# Variants of a minibinder against a DUF2922 domain-containing protein

The target was a DUF2922 domain-containing protein from Eubacteriales.

Target sequence: MVEKSLVMGFENELGKKVNVSVKDVIDEVTSDKANEIMDLIVSKKVFKTDGGFLVKKVSCGIVTKETTEISIR

Starting binder sequence: SEEAAEEAAEAAKEGGVAVESPRPRRLFRQLIEPEPGGRPWYSAPKIRDLIRAFFPRLSPRRQRIARELLRELEEAIAEAAQ

In silico complex, binder last:
């Protein structure tokens, strides 16, 4: 079983790294789309952490988890 | 923080949209995993815009959840505007 998540990295107002993950994405996210989404998160102040709002985009990636079932008796 | 509480209160008053409803918050967390200690900002227009941006990249199961969330957000937005 293969599961993909879009993991977006930001910095909050204290300069600490914060990740926001979208669950179960079905295809590759283009750089333009990733920037659009991350810009929206920063500009709309969608999330606030203990270190303040997210103010800077840092990274974006797809994290893939593959699970191979091993039969047991 | 004091700023977070002030902004949450101000957002709730500006649109008249309640951000404290448990069901829209539960639906949202099934789509997006915030970092520990984070508080999602629950302004109905802001969350609607975010979910719409992600919608085409969600699996069919998550799209069903997103449609339900969007329906509730649009209703809240329309109520606040009336």
């Amino acid at each position: 079983m293969v599961e993909k998540s879009l993991v977006m990295g930001f910095e909050n107002e204290l300069g600490k790294k914060v990740n926001v993950s979208v669950k179960d994405v079905i295809d590759e996210v283009t750089s333009d789309k990733a920037n659009e989404i991350m810009d929206l998160i920063v500009s709309k102040k969608v999330f606030k952490t203990d270190g303040g709002f997210l103010v800077k985009k840092v990274s974006c990636g797809i994290v893939t988890k593959e699970t191979t079932e091993i039969s047991i008796r | 923080s004091e700023e977070a509480a002030e902004e949450a209160a101000e957002a709730a008053k500006e649109g008249g949209v309640a951000v404290e409803s448990p069901r829209p918050r539960r639906l949202f967390r099934q789509l997006i995993e915030p970092e520990p200690g984070g508080r999602p900002w629950y302004s109905a227009p802001k969350i609607r815009d975010l979910i719409r941006a992600f919608f085409p990249r969600l699996s069919p199961r998550r799209q069903r959840i997103a449609r339900e969330l969007l329906r509730e957000l649009e209703e809240a937005i329309a109520e606040a505007a009336q």

All structures and effects described here were predicted computationally; none was measured.

## 1. E33G+R39M+L50R

E33G+R39M+L50R was predicted to diminish binding sharply, so the starting design remained the parent sequence. Binder E33 and R39 had formed backbone hydrogen bonds with target S21 and K48, while L50 lay against target L40, I41 and F47. The mutant could not be placed reliably. A charge in that hydrophobic patch and a flexible glycine in a strand were both plausible causes.

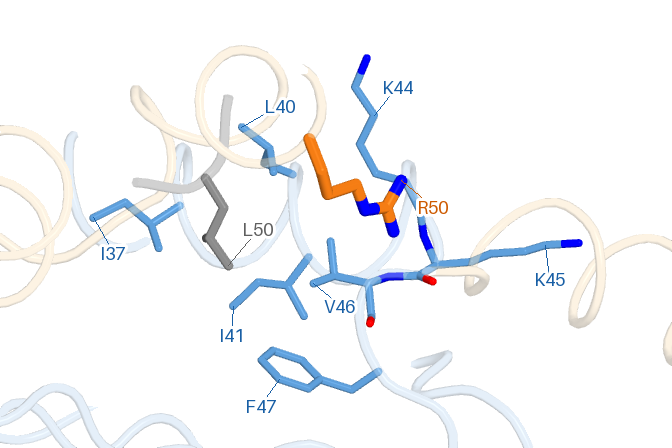
L50R overlaid on the earlier pose, with the old side chain gray, the new one orange, and target residues including L40, I41 and F47 blue. In every panel, a dashed line is a polar contact in that particular model; the text goes by what most predictions agree on, which may be fewer bonds.

## 2. A4D+L50F+S59Y

With A4D+L50F+S59Y, the modelled interaction got weaker. Binder position 4 made no stable contact either way. F50 additionally reached target I37 and V46, and Y59 added packing against target D24, V25 and I26. However, binder W41 lost its backbone bond to target V46, and D49 its salt bridge to target K44, suggesting that the added bulk displaced other contacts.

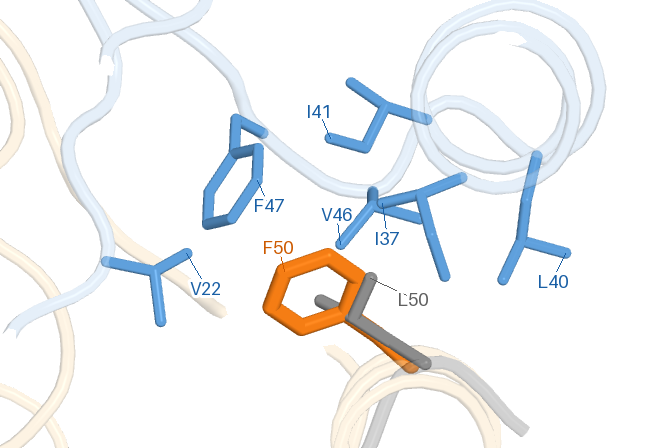
L50F among target I37, L40, I41, V46 and F47.

## 3. R57I

R57I was predicted to boost binding and became the parent sequence. This replacement in binder helix 3 gave up a salt bridge with target D27, kept the backbone bond to target I26, and gained packing against target V25 and V29. Binder I32 also met target V20 and V22. Nonpolar contact with the valines apparently suited position 57 better than the charge pair.

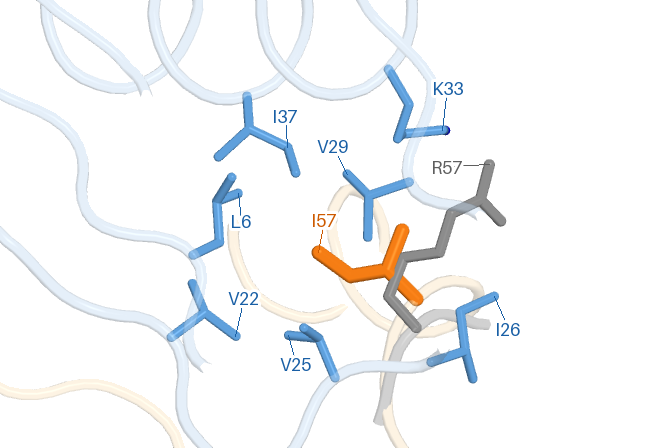
R57I beside target V25, I26 and V29.

## 4. R29K+I57V

R29K+I57V left predicted binding essentially unchanged and was not kept. Binder position 29 still bonded to target K23 through its backbone. V57 retained the bond to target I26 and lay against target V29 and K33 rather than V25 and V29, so either branched residue seemed adequate.

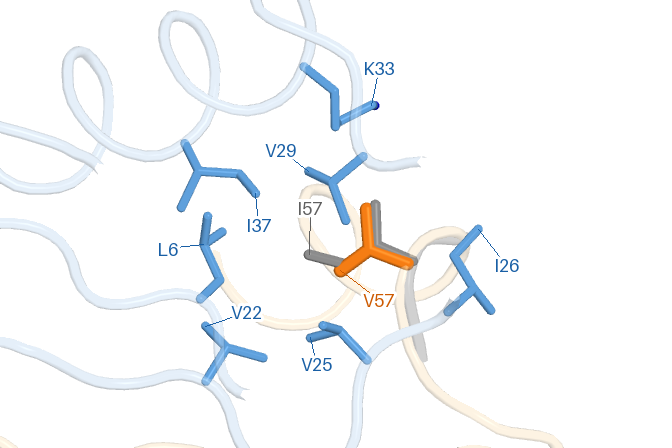
I57V near target V25, I26, V29 and K33.

## 5. A53R+F54W+L58Y

The A53R+F54W+L58Y mutant had a weaker modelled interaction. Binder R53 formed a salt bridge with target E36 but brought its positive charge close to target K33, which the alanine backbone had hydrogen-bonded. W54 added target M8 and I41 to its contacts, and Y58 settled against target V22, but binder L50 lost target I41 and F47. Repulsion or crowding may have outweighed the gains.

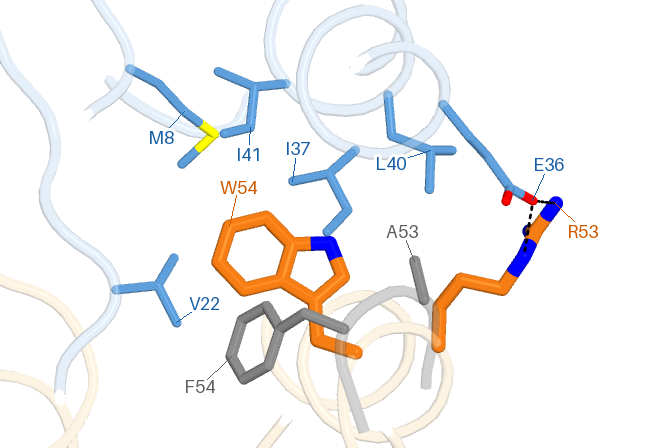
A53R+F54W with target M8, V22, E36, I37, L40 and I41.

## 6. E35Q+W41R+K46G

E35Q+W41R+K46G made no appreciable difference to predicted binding, and the parent sequence stood. Binder Q35 contacted target N19 as glutamate had. Where W41 lacked a stable contact, R41 bonded to the backbone of target K45 and V46 and rested against target K48 and F53. G46, however, lost the lysine's hydrogen bond to target K44, so gains and losses may have cancelled.

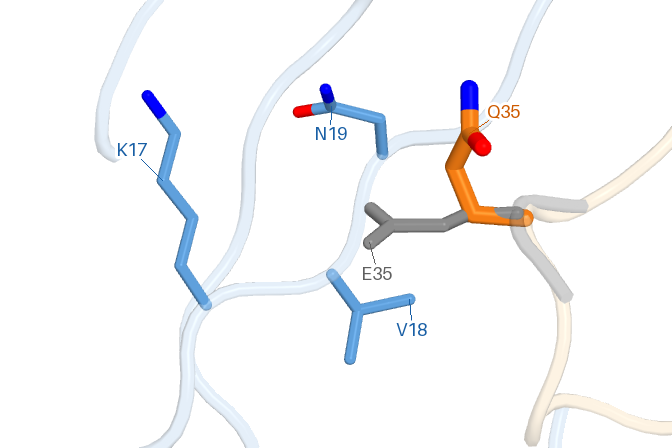
E35Q alongside target K17, V18 and N19.

## 7. W41R+F54I

The modelled interaction got stronger with W41R+F54I, and both replacements were carried forward. Binder loop residue R41 formed a backbone bond with target V46 and lay along target V46, F47, K48 and F53, a role suited to arginine's long side chain. I54 kept the phenylalanine's contacts with target V22 and I37, and its smaller size perhaps let binder I57 reach target I37. Neither replacement was tested alone.

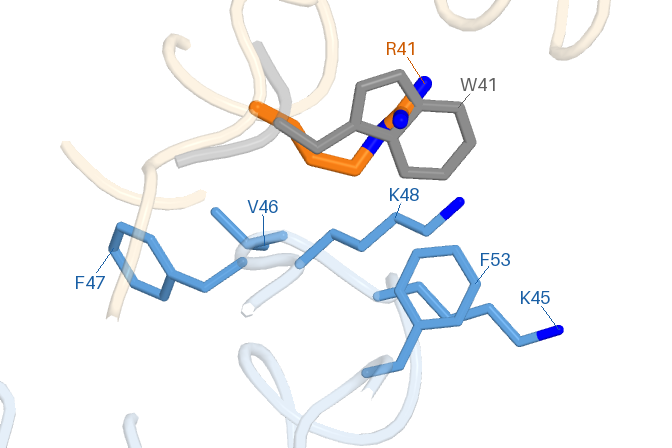
W41R against target K45, V46, F47, K48 and F53.

## 8. E14M+I32Q

E14M+I32Q was predicted to diminish binding. Binder E14 had only grazed target F53, and I32 target V20, S21, V22 and F47; neither new residue held a contact. The binder shifted, separating its F28 from target F47 and its R29 from target K23. A polar glutamine may have been poorly tolerated beside this largely nonpolar surface.

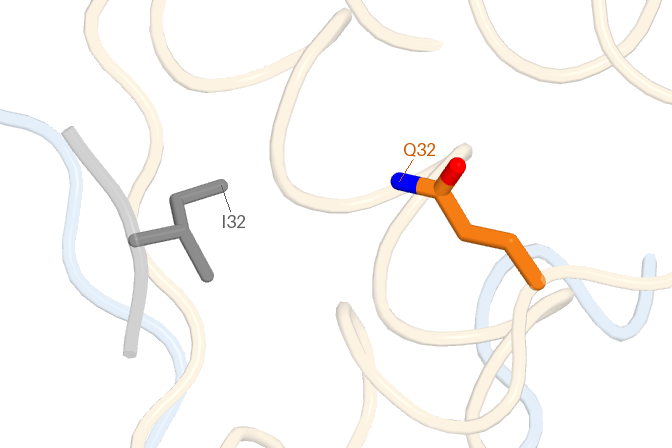
I32Q with the old binder overlaid on the new pose and no target residue near enough to draw.

## 9. P34T+G38V+R39Y

A boost in binding was predicted for P34T+G38V+R39Y, which became the parent sequence. Binder strand positions 34 and 38 had scarcely reached the target. Now T34 met target V20 and F47, and V38 met target V18, F47 and T49. Y39 kept the backbone bond to target K48 and added a hydrogen bond to target D50. Threonine and valine favor strands and probably filled space left empty before.

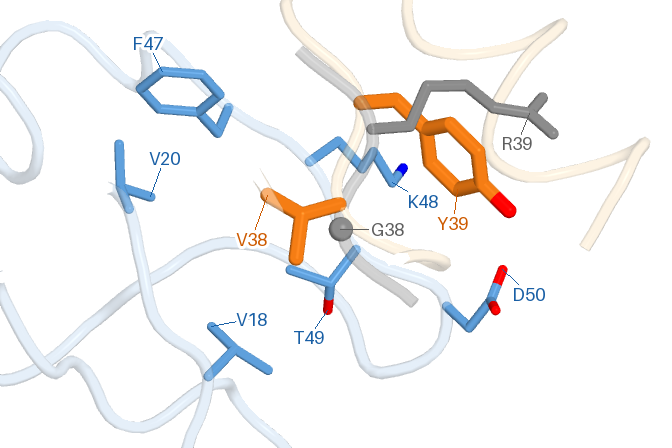
G38V+R39Y with target V18, F47, K48, T49 and D50.

## 10. Y39R

Predicted binding stayed about level after the reversion Y39R, and tyrosine was retained. Binder R39 preserved the backbone bond to target K48 and exchanged the tyrosine's packing and hydrogen bond for a salt bridge with target D50. This implied that the preceding gain came mainly from P34T, G38V or both.

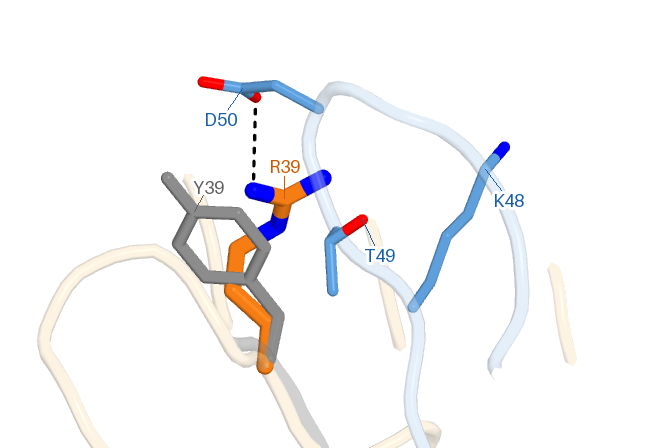
Y39R next to target K48, T49 and D50.

## 11. R41L+L50Y

R41L+L50Y weakened the modelled interaction. Binder L41 kept the backbone bond to target V46 but lost the hydrogen bond to target K45 and packing against target K45, V46 and F47. Y50 added target V46 to the leucine's contacts. The shorter reach at position 41, the bulkier ring at 50, or both could have been responsible.

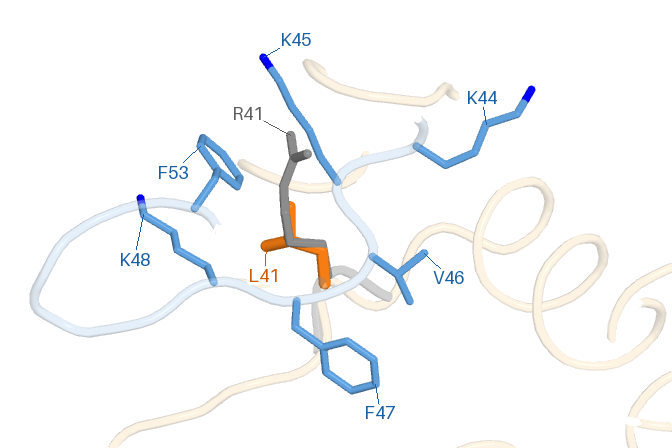
R41L near target K45, V46, F47, K48 and F53.

## 12. I32F+G37P

Binding was predicted to diminish with I32F+G37P. Binder F32 touched target V20 and V22 instead of V22 and F47. P37 lost the glycine's backbone bond to target D50, possibly because proline lacks an amide hydrogen and constrains the loop. Binder V38 also parted from target V18.

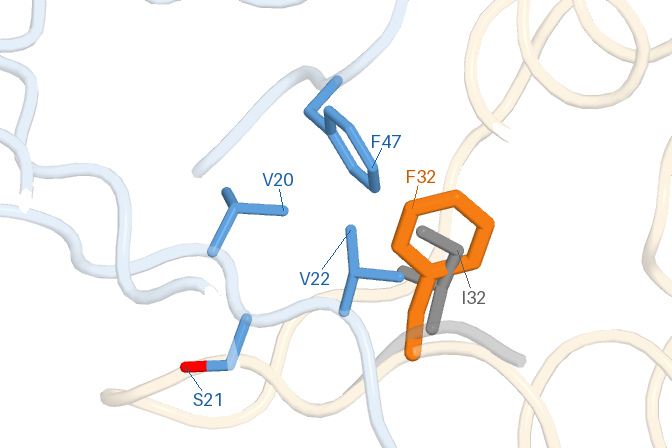
I32F beside target V20, S21, V22 and F47.

## 13. L31F+V38R+K46R

For L31F+V38R+K46R, the modelled interaction got much weaker. Binder positions 31 and 46 kept their bonds to the backbone of target K23 and K44, respectively. R38 formed a salt bridge with target D50 but abandoned the valine's contacts with target V18, F47 and T49. That lost packing was a likely contributor, although the replacement was not isolated.

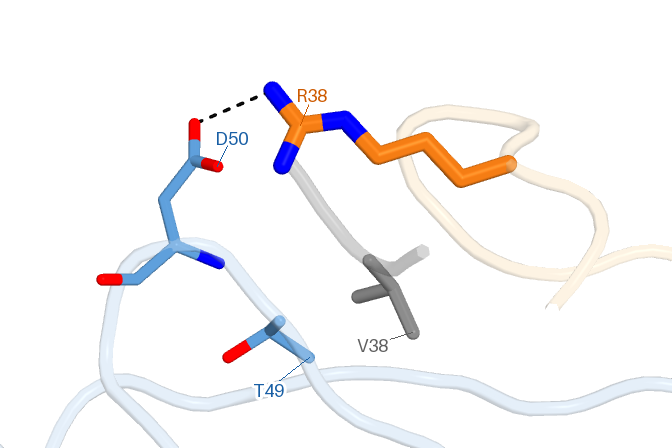
V38R near target T49 and D50, with the old binder overlaid on the new pose.

## 14. F28M+V38I

F28M+V38I was predicted to diminish binding. Binder M28 still met target F47, and I38 still met target V18, F47 and T49, so the direct contacts did not explain the result. Elsewhere, binder I32 lost target V22 and F47, hinting at an altered fit.

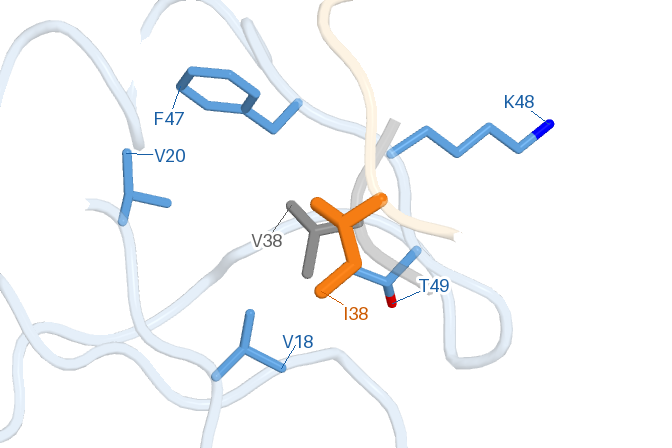
V38I among target V18, V20, F47 and T49.

## 15. F28N+V38M+D49V

A large loss of binding was predicted for F28N+V38M+D49V. Binder N28 lost the aromatic contact with target F47, and V49 stayed against target L40 without the salt bridge to target K44. M38 added target V20 to the valine's contacts, which apparently did not compensate.

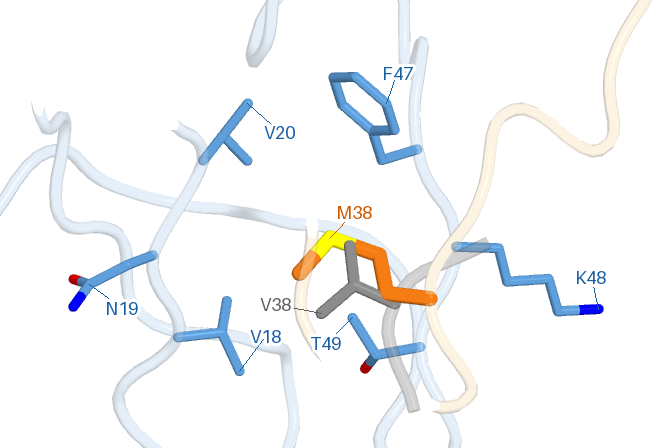
V38M with target V18, V20, F47 and T49.

## 16. L50K+R61K

L50K+R61K made the modelled interaction far weaker. Binder K50 bonded to the backbone of target V46 and still touched target F47, but left target L40 and I41. K61 did not reproduce the arginine's salt bridge with target D24. Either loss could have mattered, and the first mutant had likewise placed a charge at position 50.

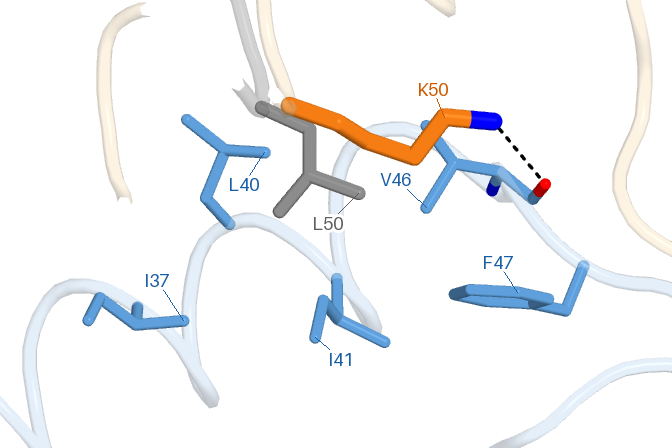
L50K near target L40, I41, V46 and F47.

## Best design and predicted preferences

The best design was mutant 9, carrying P34T+G38V+R39Y+W41R+F54I+R57I relative to the start. Its interface was modelled with confidence, and its predicted binding was far stronger than that of the starting design.

Final binder sequence: SEEAAEEAAEAAKEGGVAVESPRPRRLFRQLIETEPGVYPRYSAPKIRDLIRAIFPILSPRRQRIARELLRELEEAIAEAAQ

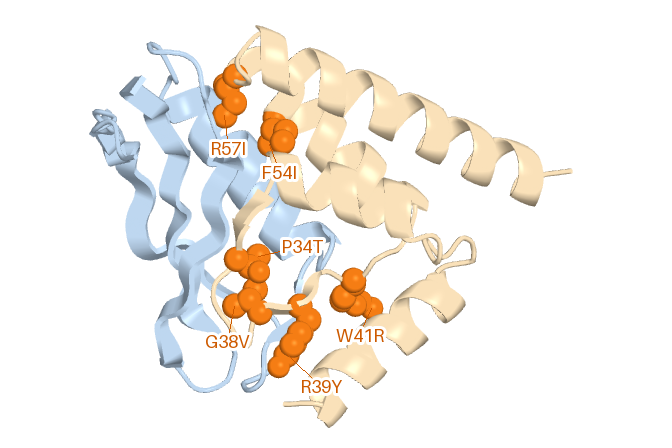
The final complex, with the target pale blue, the binder pale orange, and side chains that differ from the start as orange spheres.

The predictions favored a binder that surrounded target F47 with F28, I32, T34, V38, P40, R41 and L50. Compact, branched side chains suited binder positions 34, 38 and 54, with leucine at 50 and isoleucine or valine at 57. Backbone hydrogen bonds from binder positions 31, 33, 37, 39, 41, 57 and 59 framed this packing, and position 39 accepted tyrosine or arginine. At the edges, the favored design paired binder D49 with target K44, and binder R61 and R62 with target D24.

The predictions disfavored mutants with charged or aromatic residues at binder position 50, residues larger than valine at 38, proline at 37, or replacements of F28 or I32. Each of these was tested alongside other changes, so its individual cost remained an inference.